Tuning a minibinder against a Spirochaetales protein

The surface this binder covers spans an exposed strand edge lined with acidic and hydrophobic side chains, a neighbouring group of helices, and a short loop off to one side. It belongs to the target, the large polyvalent protein-associated domain-containing protein from Spirochaetales.

Target sequence: MTEDELHQLKRELYKWAKQNLRGQKVTNVDSGNIIEISAQGIGEWYSKSKSEEQIKSITLLTEILQSARLTHTSKNTHSERKNAPTFEYYECPIEIDEKGFNAVTSIKVVIENVGDRRIYYHHYLGDLKNQTALNSSAPTN

Starting minibinder, 69 residues: MSESEKLIELLKEALKKGDAKLIRELISKGIEVNRRIRLSKRNGKYQLRFDIKYKGKKYYFRIPYKKFQ

Structure prediction before any mutation:
Amino acid sequence: MTEDELHQLKRELYKWAKQNLRGQKVTNVDSGNIIEISAQGIGEWYSKSKSEEQIKSITLLTEILQSARLTHTSKNTHSERKNAPTFEYYECPIEIDEKGFNAVTSIKVVIENVGDRRIYYHHYLGDLKNQTALNSSAPTN
Amino acid sequence: MSESEKLIELLKEALKKGDAKLIRELISKGIEVNRRIRLSKRNGKYQLRFDIKYKGKKYYFRIPYKKFQ
């Protein structure tokens, strides 16, 4: 798929997501938590998704949120900002299969805790083992 | 059909419908469910795959994804 075709697909899926996903509440089977899909989360996906796989994954968002496994939560053990958001992190395994070839990674999902609400913040594909994920020497600022 | 097989069929229907309450109830009875997504990069198709284990037996179940073929 060409770069132009991906941009067009992404724009079409963004419109679809705003009309069909925004405001939905999804119960995560693993945690029992109810997760709300927000316009902000859809905007983050739109802003940050670049690969065909990342872009197309929005069509599975409700299935991802239902099926993902809760891996950890952020701890607010010594935050001066008692109202600062905390986060829950989920993973949903994904196999990328081309005939006779199989690669494994996960869809990573970030959920923002705002009071009692759990709000979809964004999701992305994990690195394919992800040699890029091991590059810890990348500049931070 | 055995009682175990009846529970697995009920789980398959709950997975198809996305009935999270029923899925959690069945998991509480000792059914292990591992979920993964499979993407065929060549044709861009997605499917949900479930690896189910109950009482030492394994079951494989998939839901073909029809959106945006």

All structures and outcomes here are model predictions, and experiments might tell a different story.

At the start, the binder's first strand pairs with the target's strand edge, through backbone hydrogen bonds from binder I37, L39 and the following loop residue K41 to target P93, E95 and D97. The binder's second helix rests by target V29, while its second strand and tail cover the target's helices. Each step makes one mutation in the reference, meaning the best design so far.

Step 1. Could A20S, in the binder's second helix, cost it some of its grip on the target?

Prediction: No, the grip stays as before. Alanine rests against target T27, and serine keeps that contact while adding a hydrogen bond to the T27 backbone. Elsewhere, binder Y65 loses its bond to the backbone of target T59, which may offset the gain. Alanine stays.

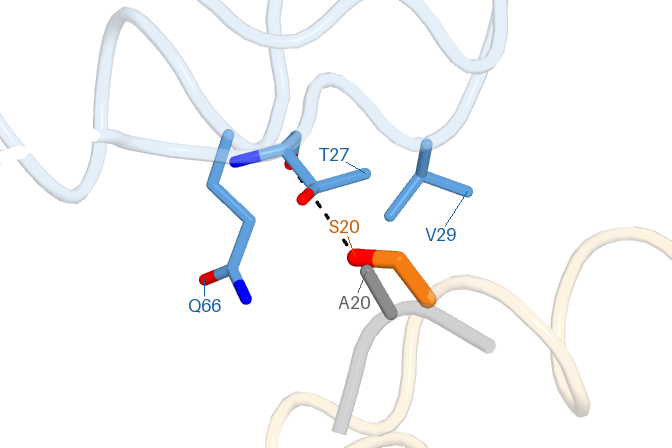
A20S beside target T27, V29 and Q66, with the old side chain gray, the new one orange and target residues blue. Each close-up shows one of several predicted models, with close polar atoms joined by dashes; the text follows the consensus of the predictions, so the two can differ.

Step 2. What does R24Y, further along that helix, do to binding?

Prediction: It weakens binding. Arginine hydrogen-bonds to the backbone of target V29 and D30 and lies against V29 and G32. The tyrosine variant cannot be placed reliably on the target. A rigid ring probably cannot replace arginine's flexible reach and multiple hydrogen-bond donors, and R24 is kept.

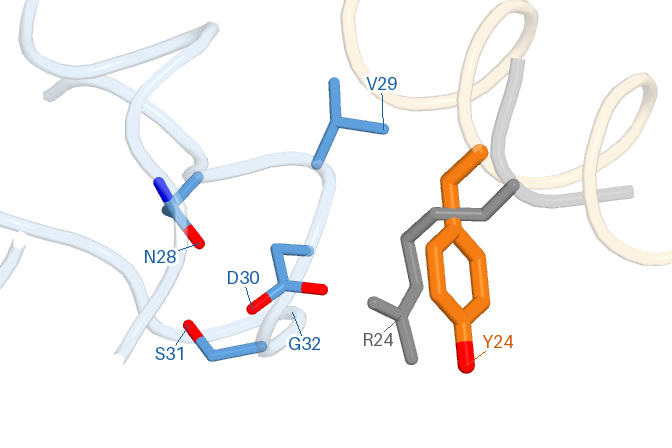
R24Y overlaid on the reference, near target V29, D30 and G32.

Step 3. Could V33A, in the binder's first strand, boost its affinity for the target?

Prediction: No, it likely reduces binding. Valine only grazes target R69, so its contacts do not explain why the alanine variant lacks a dependable bound structure. Valine favors strands more than alanine does and may support the binder's own fold. It remains.

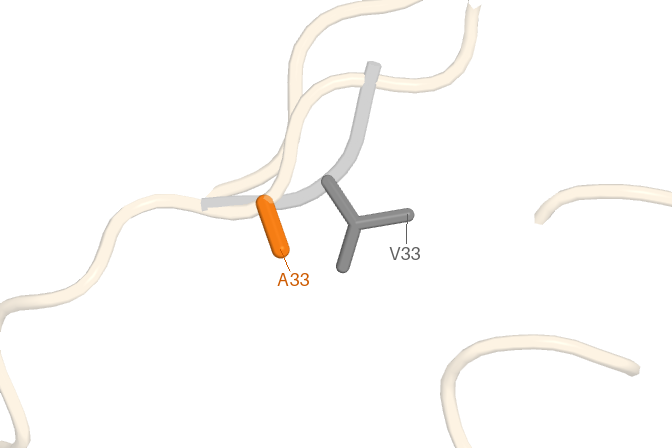
V33A, with no target residue close enough to be drawn.

Step 4. Would the A20V variant outcompete the reference for the target?

Prediction: Plausibly not; they look evenly matched. The larger valine touches target V29 and Q66 as well as T27. However, binder G18 loses its backbone hydrogen bond to target Q66, and binder R24 comes away from target G32. The exchange seems to balance out, and the reference stands.

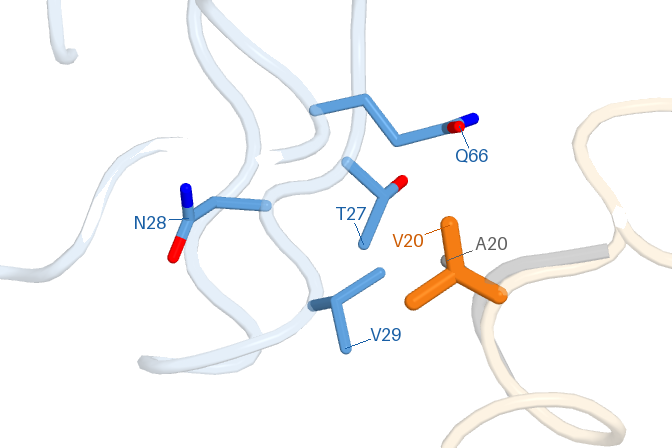
A20V with target T27, V29 and Q66.

Step 5. Is Y46W, in the binder's second strand, affinity-enhancing, affinity-reducing or affinity-neutral?

Prediction: Affinity-neutral. Tyrosine sits against target K56 and L60, whereas tryptophan sits against L60 and I94. The backbone bond between binder I37 and target P93 also disappears. The bigger ring appears to shift contacts without improving the fit, so tyrosine stays.

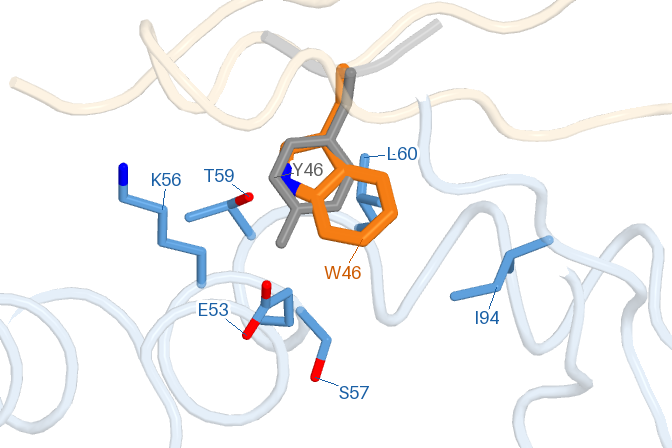
Y46W among target K56, L60 and I94.

Step 6. Could L39N, in the binder's first strand, loosen its hold on the target?

Prediction: Yes, the hold loosens. Leucine pairs through its backbone with target E95 and D97, and with asparagine no convincing complex emerges. Asparagine has the same backbone groups, so the cause may be its polarity or its poorer fit to a strand. The mutation is dropped.

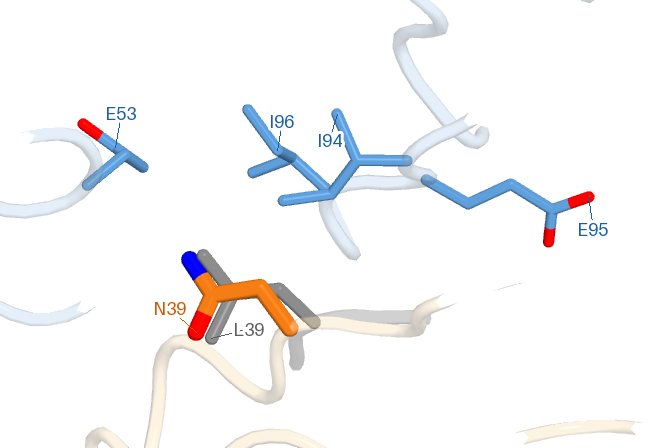
L39N near target E53, E95 and I96.

Step 7. What does F50Y, in the binder's second strand, do to binding?

Prediction: It strengthens binding. Phenylalanine has no consistent contact with the target, and tyrosine only brushes target Q66. The gains appear elsewhere: binder R35 hydrogen-bonds to target S67, binder Y46 meets target S57, and binder F68 reaches target L9. The added hydroxyl may act indirectly, by adjusting how the binder sits. F50Y enters the reference.

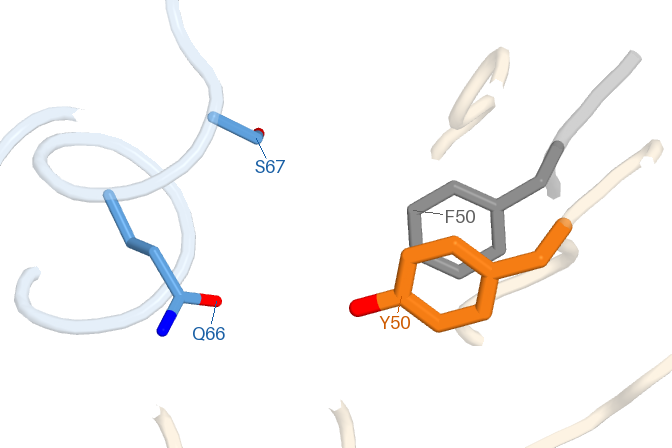
F50Y beside target Q66 and S67.

Step 8. Could L39K raise the binder's affinity for the target?

Prediction: No, it likely lowers it. In the updated reference, leucine lies against target E53 and I96 while keeping its backbone pairing. Lysine might seem a natural partner for the nearby acids, yet this variant has no trustworthy bound arrangement. Together with L39N, that suggests the site needs a hydrophobic side chain. Lysine is rejected.

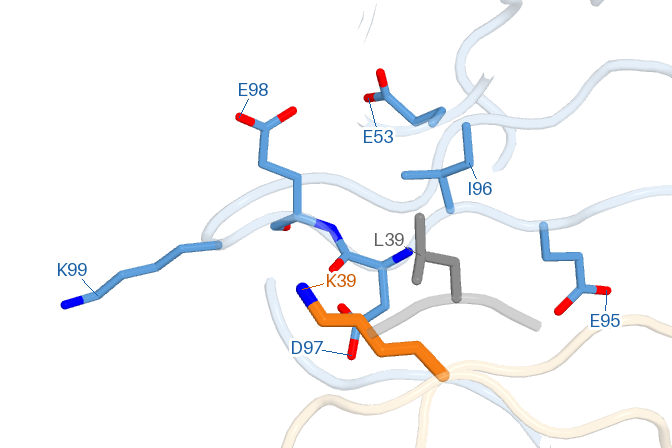
L39K overlaid on the reference, near target E53, I96 and D97.

Step 9. Would a variant with K41D, in the loop after the binder's first strand, outcompete the reference?

Prediction: No, plausibly it would lose. Lysine forms salt bridges with target E53 and E98 and leans on target I96. With aspartate, the binder's placement becomes uncertain. Reversing the charge probably turns attraction into repulsion, and the shorter side chain has less to pack with. K41 stays.

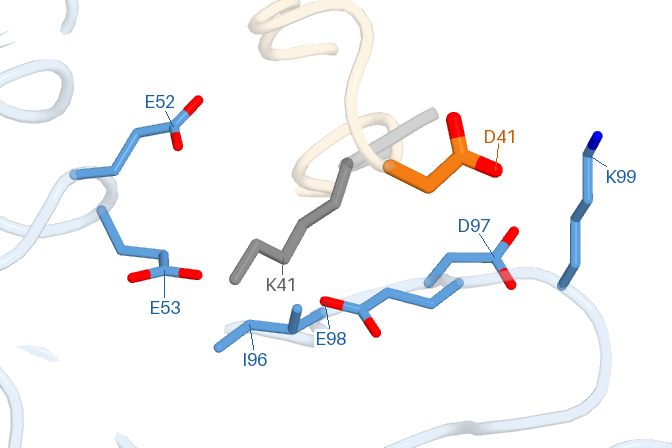
K41D among target E53, I96, D97 and E98.

Step 10. Does F68E, in the binder's tail, count as affinity-enhancing, affinity-reducing or affinity-neutral?

Prediction: Affinity-reducing. Phenylalanine covers a hydrophobic patch made of target L9, L13 and W16, and the glutamate variant yields no reliable complex. Burying a charge there would mean stripping away its water with little in return, a likely reason for the loss. F68 is retained.

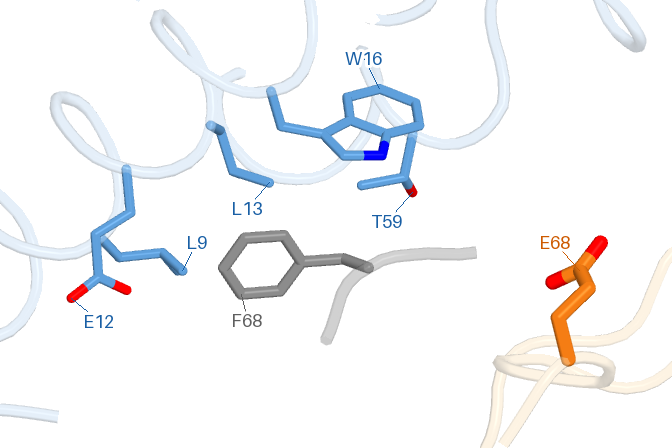
F68E overlaid on the reference, facing target L9, L13 and W16.

Step 11. Could L39F cost the binder some of its grip?

Prediction: No, the grip tightens. Phenylalanine preserves the backbone pairing and the contacts with target E53 and I96, and extends to target E52. Binder Y46 also gains contact with target E53. There are losses too: binder R36 gives up its salt bridge to target E95, binder I37 leaves target L60, and binder Y65 loses its bond to target T59. Given the asparagine and lysine results, a larger nonpolar surface seems to suit this site. L39F is carried forward.

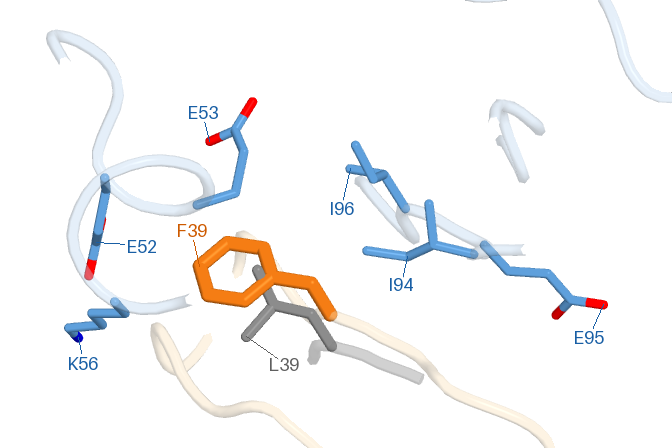
L39F with target E52, E53, K56 and I96.

Step 12. What does S40A, next along the binder's strand, do to binding?

Prediction: Nothing notable; binding holds steady. Serine and alanine both merely skim target D97. Salt bridges appear from binder R36 to target E95 and from binder K67 to target E63, but bring no clear benefit. Serine stays.

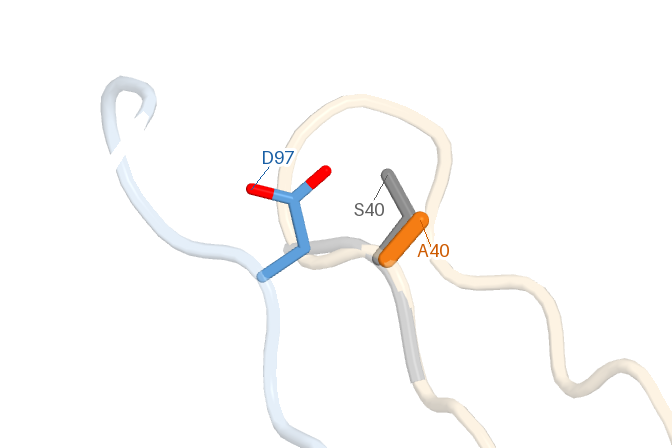
S40A beside target D97.

Step 13. Could R35T, in the binder's first strand, boost its affinity?

Prediction: Yes, it likely boosts binding by a large margin. Arginine lies against target E63 and S67, hydrogen-bonding to target Q66 and the E63 backbone. Threonine keeps only the S67 contact, while binder N34 gains a hydrogen bond to target R69. These contacts hardly explain so large a gain. Perhaps the short, branched threonine steadies the strand and fits where arginine is crowded. R35T joins the reference.

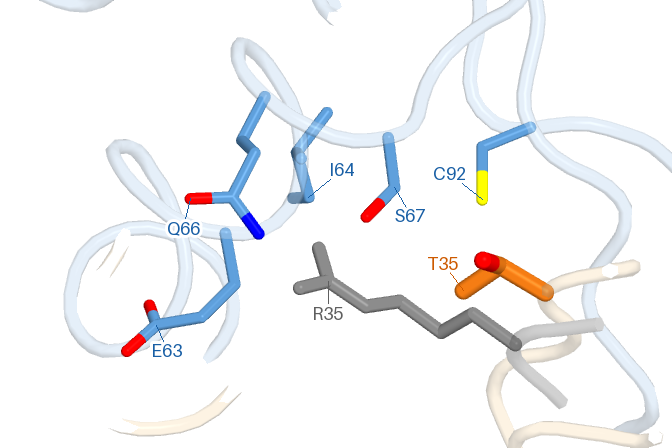
R35T near target E63, Q66 and S67.

Step 14. Would a variant with L48Q, in the binder's second strand, beat the reference to the target?

Prediction: No, plausibly it would lose. Both side chains rest on target E63, but the hydrogen bond from binder N34 to target R69 is lost. Polar glutamine may support the binder's packing less well than leucine, even beside a charged target residue. Leucine remains.

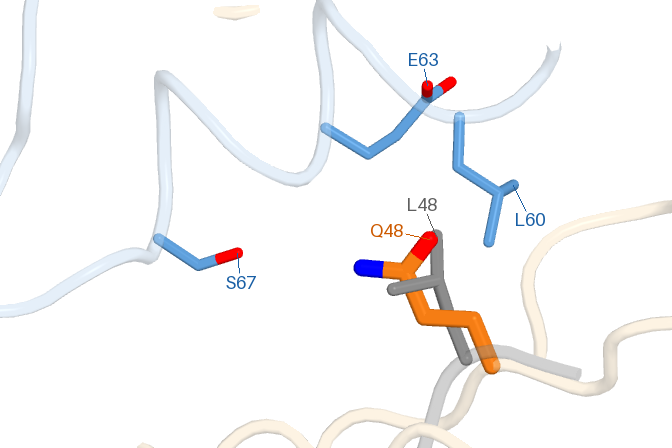
L48Q with target L60, E63 and S67.

Step 15. Which describes F68Y: affinity-enhancing, affinity-reducing or affinity-neutral?

Prediction: Affinity-neutral. Tyrosine covers target L9, L13, W16 and T59 just as phenylalanine does. Set beside F68E, this suggests that the patch accepts a hydroxyl as long as the ring's nonpolar surface survives. The reference keeps phenylalanine.

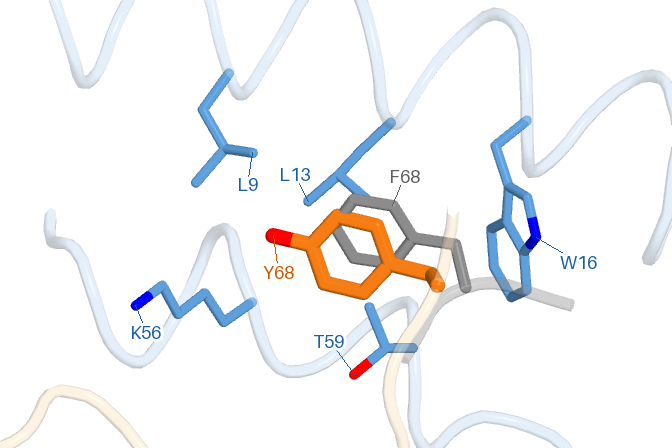
F68Y facing target L9, L13, W16 and T59.

Step 16. Could R38K, in the binder's first strand, weaken its grip?

Prediction: No, the grip is much the same. Arginine forms a salt bridge with target D97, whereas lysine simply lies against it. That particular bridge seems dispensable, at least while a positive charge remains nearby. Arginine stays.

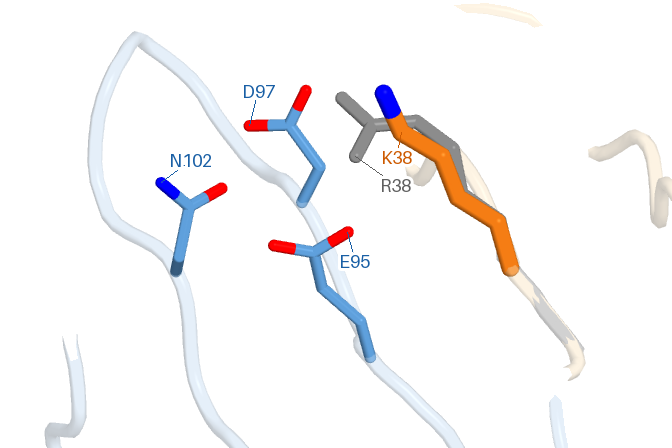
R38K near target E95, D97 and N102.

Step 17. What does A20S do to binding now that the reference carries F50Y, L39F and R35T?

Prediction: Again, binding holds steady. Serine keeps alanine's contact with target T27 and adds hydrogen bonds to the T27 backbone and to target Q66, which also bonds to the backbone of binder G18. Such bonds may merely replace ones made with water. The mutation is not adopted.

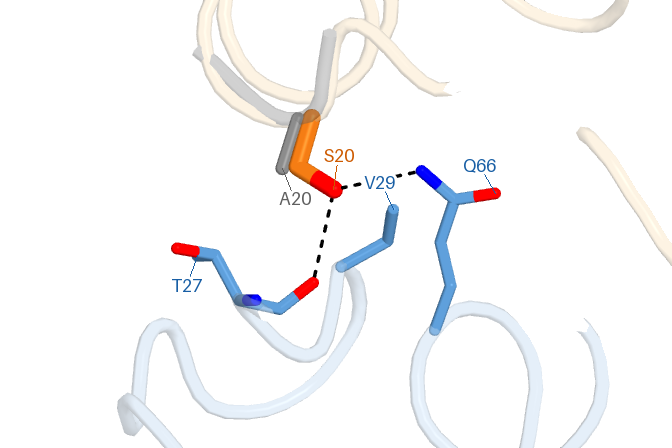
A20S with target T27, V29 and Q66.

Step 18. Could R42H, in the loop between the binder's strands, increase its affinity?

Prediction: No, binding likely stays level. Arginine and histidine each make only glancing contact with target D97. Unlike its neighbour K41, this binder position seems to contribute little to the interface, and it is left as arginine.

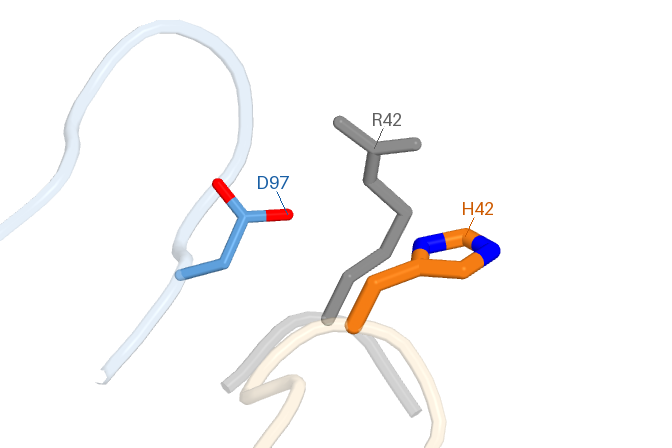
R42H beside target D97.

Step 19. Would a variant with I37L, in the binder's first strand, outcompete the reference?

Prediction: Plausibly not; the two look evenly matched. Leucine keeps isoleucine's backbone pairing and its contacts with target C92 and I94, and adds target I64 and I107. Binder R36 also meets target P93. Leucine's weaker preference for strands may cancel the extra packing, and isoleucine stays.

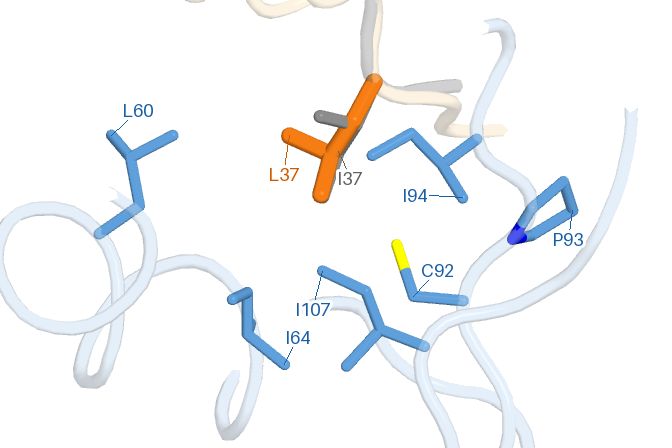
I37L among target I64, C92, I94 and I107.

The best design overall is the reference from step 13, which combines R35T, L39F and F50Y and is predicted to bind far better than the starting binder.

Final sequence: MSESEKLIELLKEALKKGDAKLIRELISKGIEVNTRIRFSKRNGKYQLRYDIKYKGKKYYFRIPYKKFQ

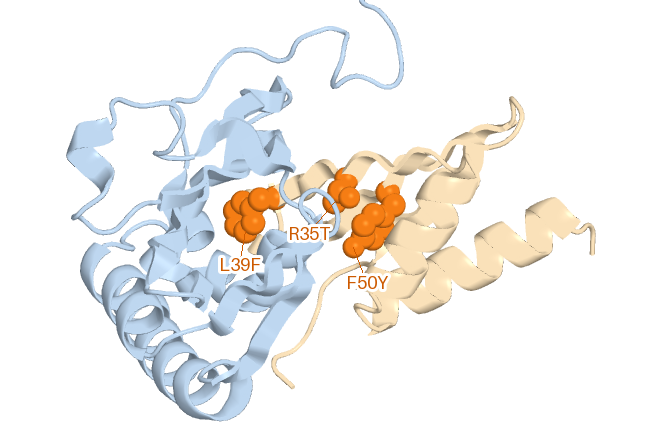
The final complex, with the target pale blue, the binder pale orange and the side chains from R35T, L39F and F50Y as orange spheres.

For this target, the predictions favor a binder that pairs its backbone with the strand edge at target P93, E95 and D97, and supports that pairing with suitable side chains. Binder position 37 takes isoleucine or leucine against target C92 and I94. Position 39 does best with phenylalanine, which in the final model reaches target E52, E53, K56 and I96. Position 41 favors lysine between target E53 and E98. Threonine at binder position 35 gives the largest predicted gain, and tyrosine at 50 also helps, although neither touches much of the target.

Around that core, the predictions favor binder R24 against the target's loop backbone, an aromatic ring at binder position 46 over target L60, and another at 68 over target L9, L13 and W16. Binder V33 and L48 are worth keeping despite their modest contacts, while the mutations tried at 20, 38, 40 and 42 make little difference. The choices to avoid in the binder are asparagine or lysine at 39, an acid at 41 or 68, tyrosine at 24, alanine at 33 and glutamine at 48. Extra contacts alone are a poor guide, since several variants gain them with no rise in predicted affinity.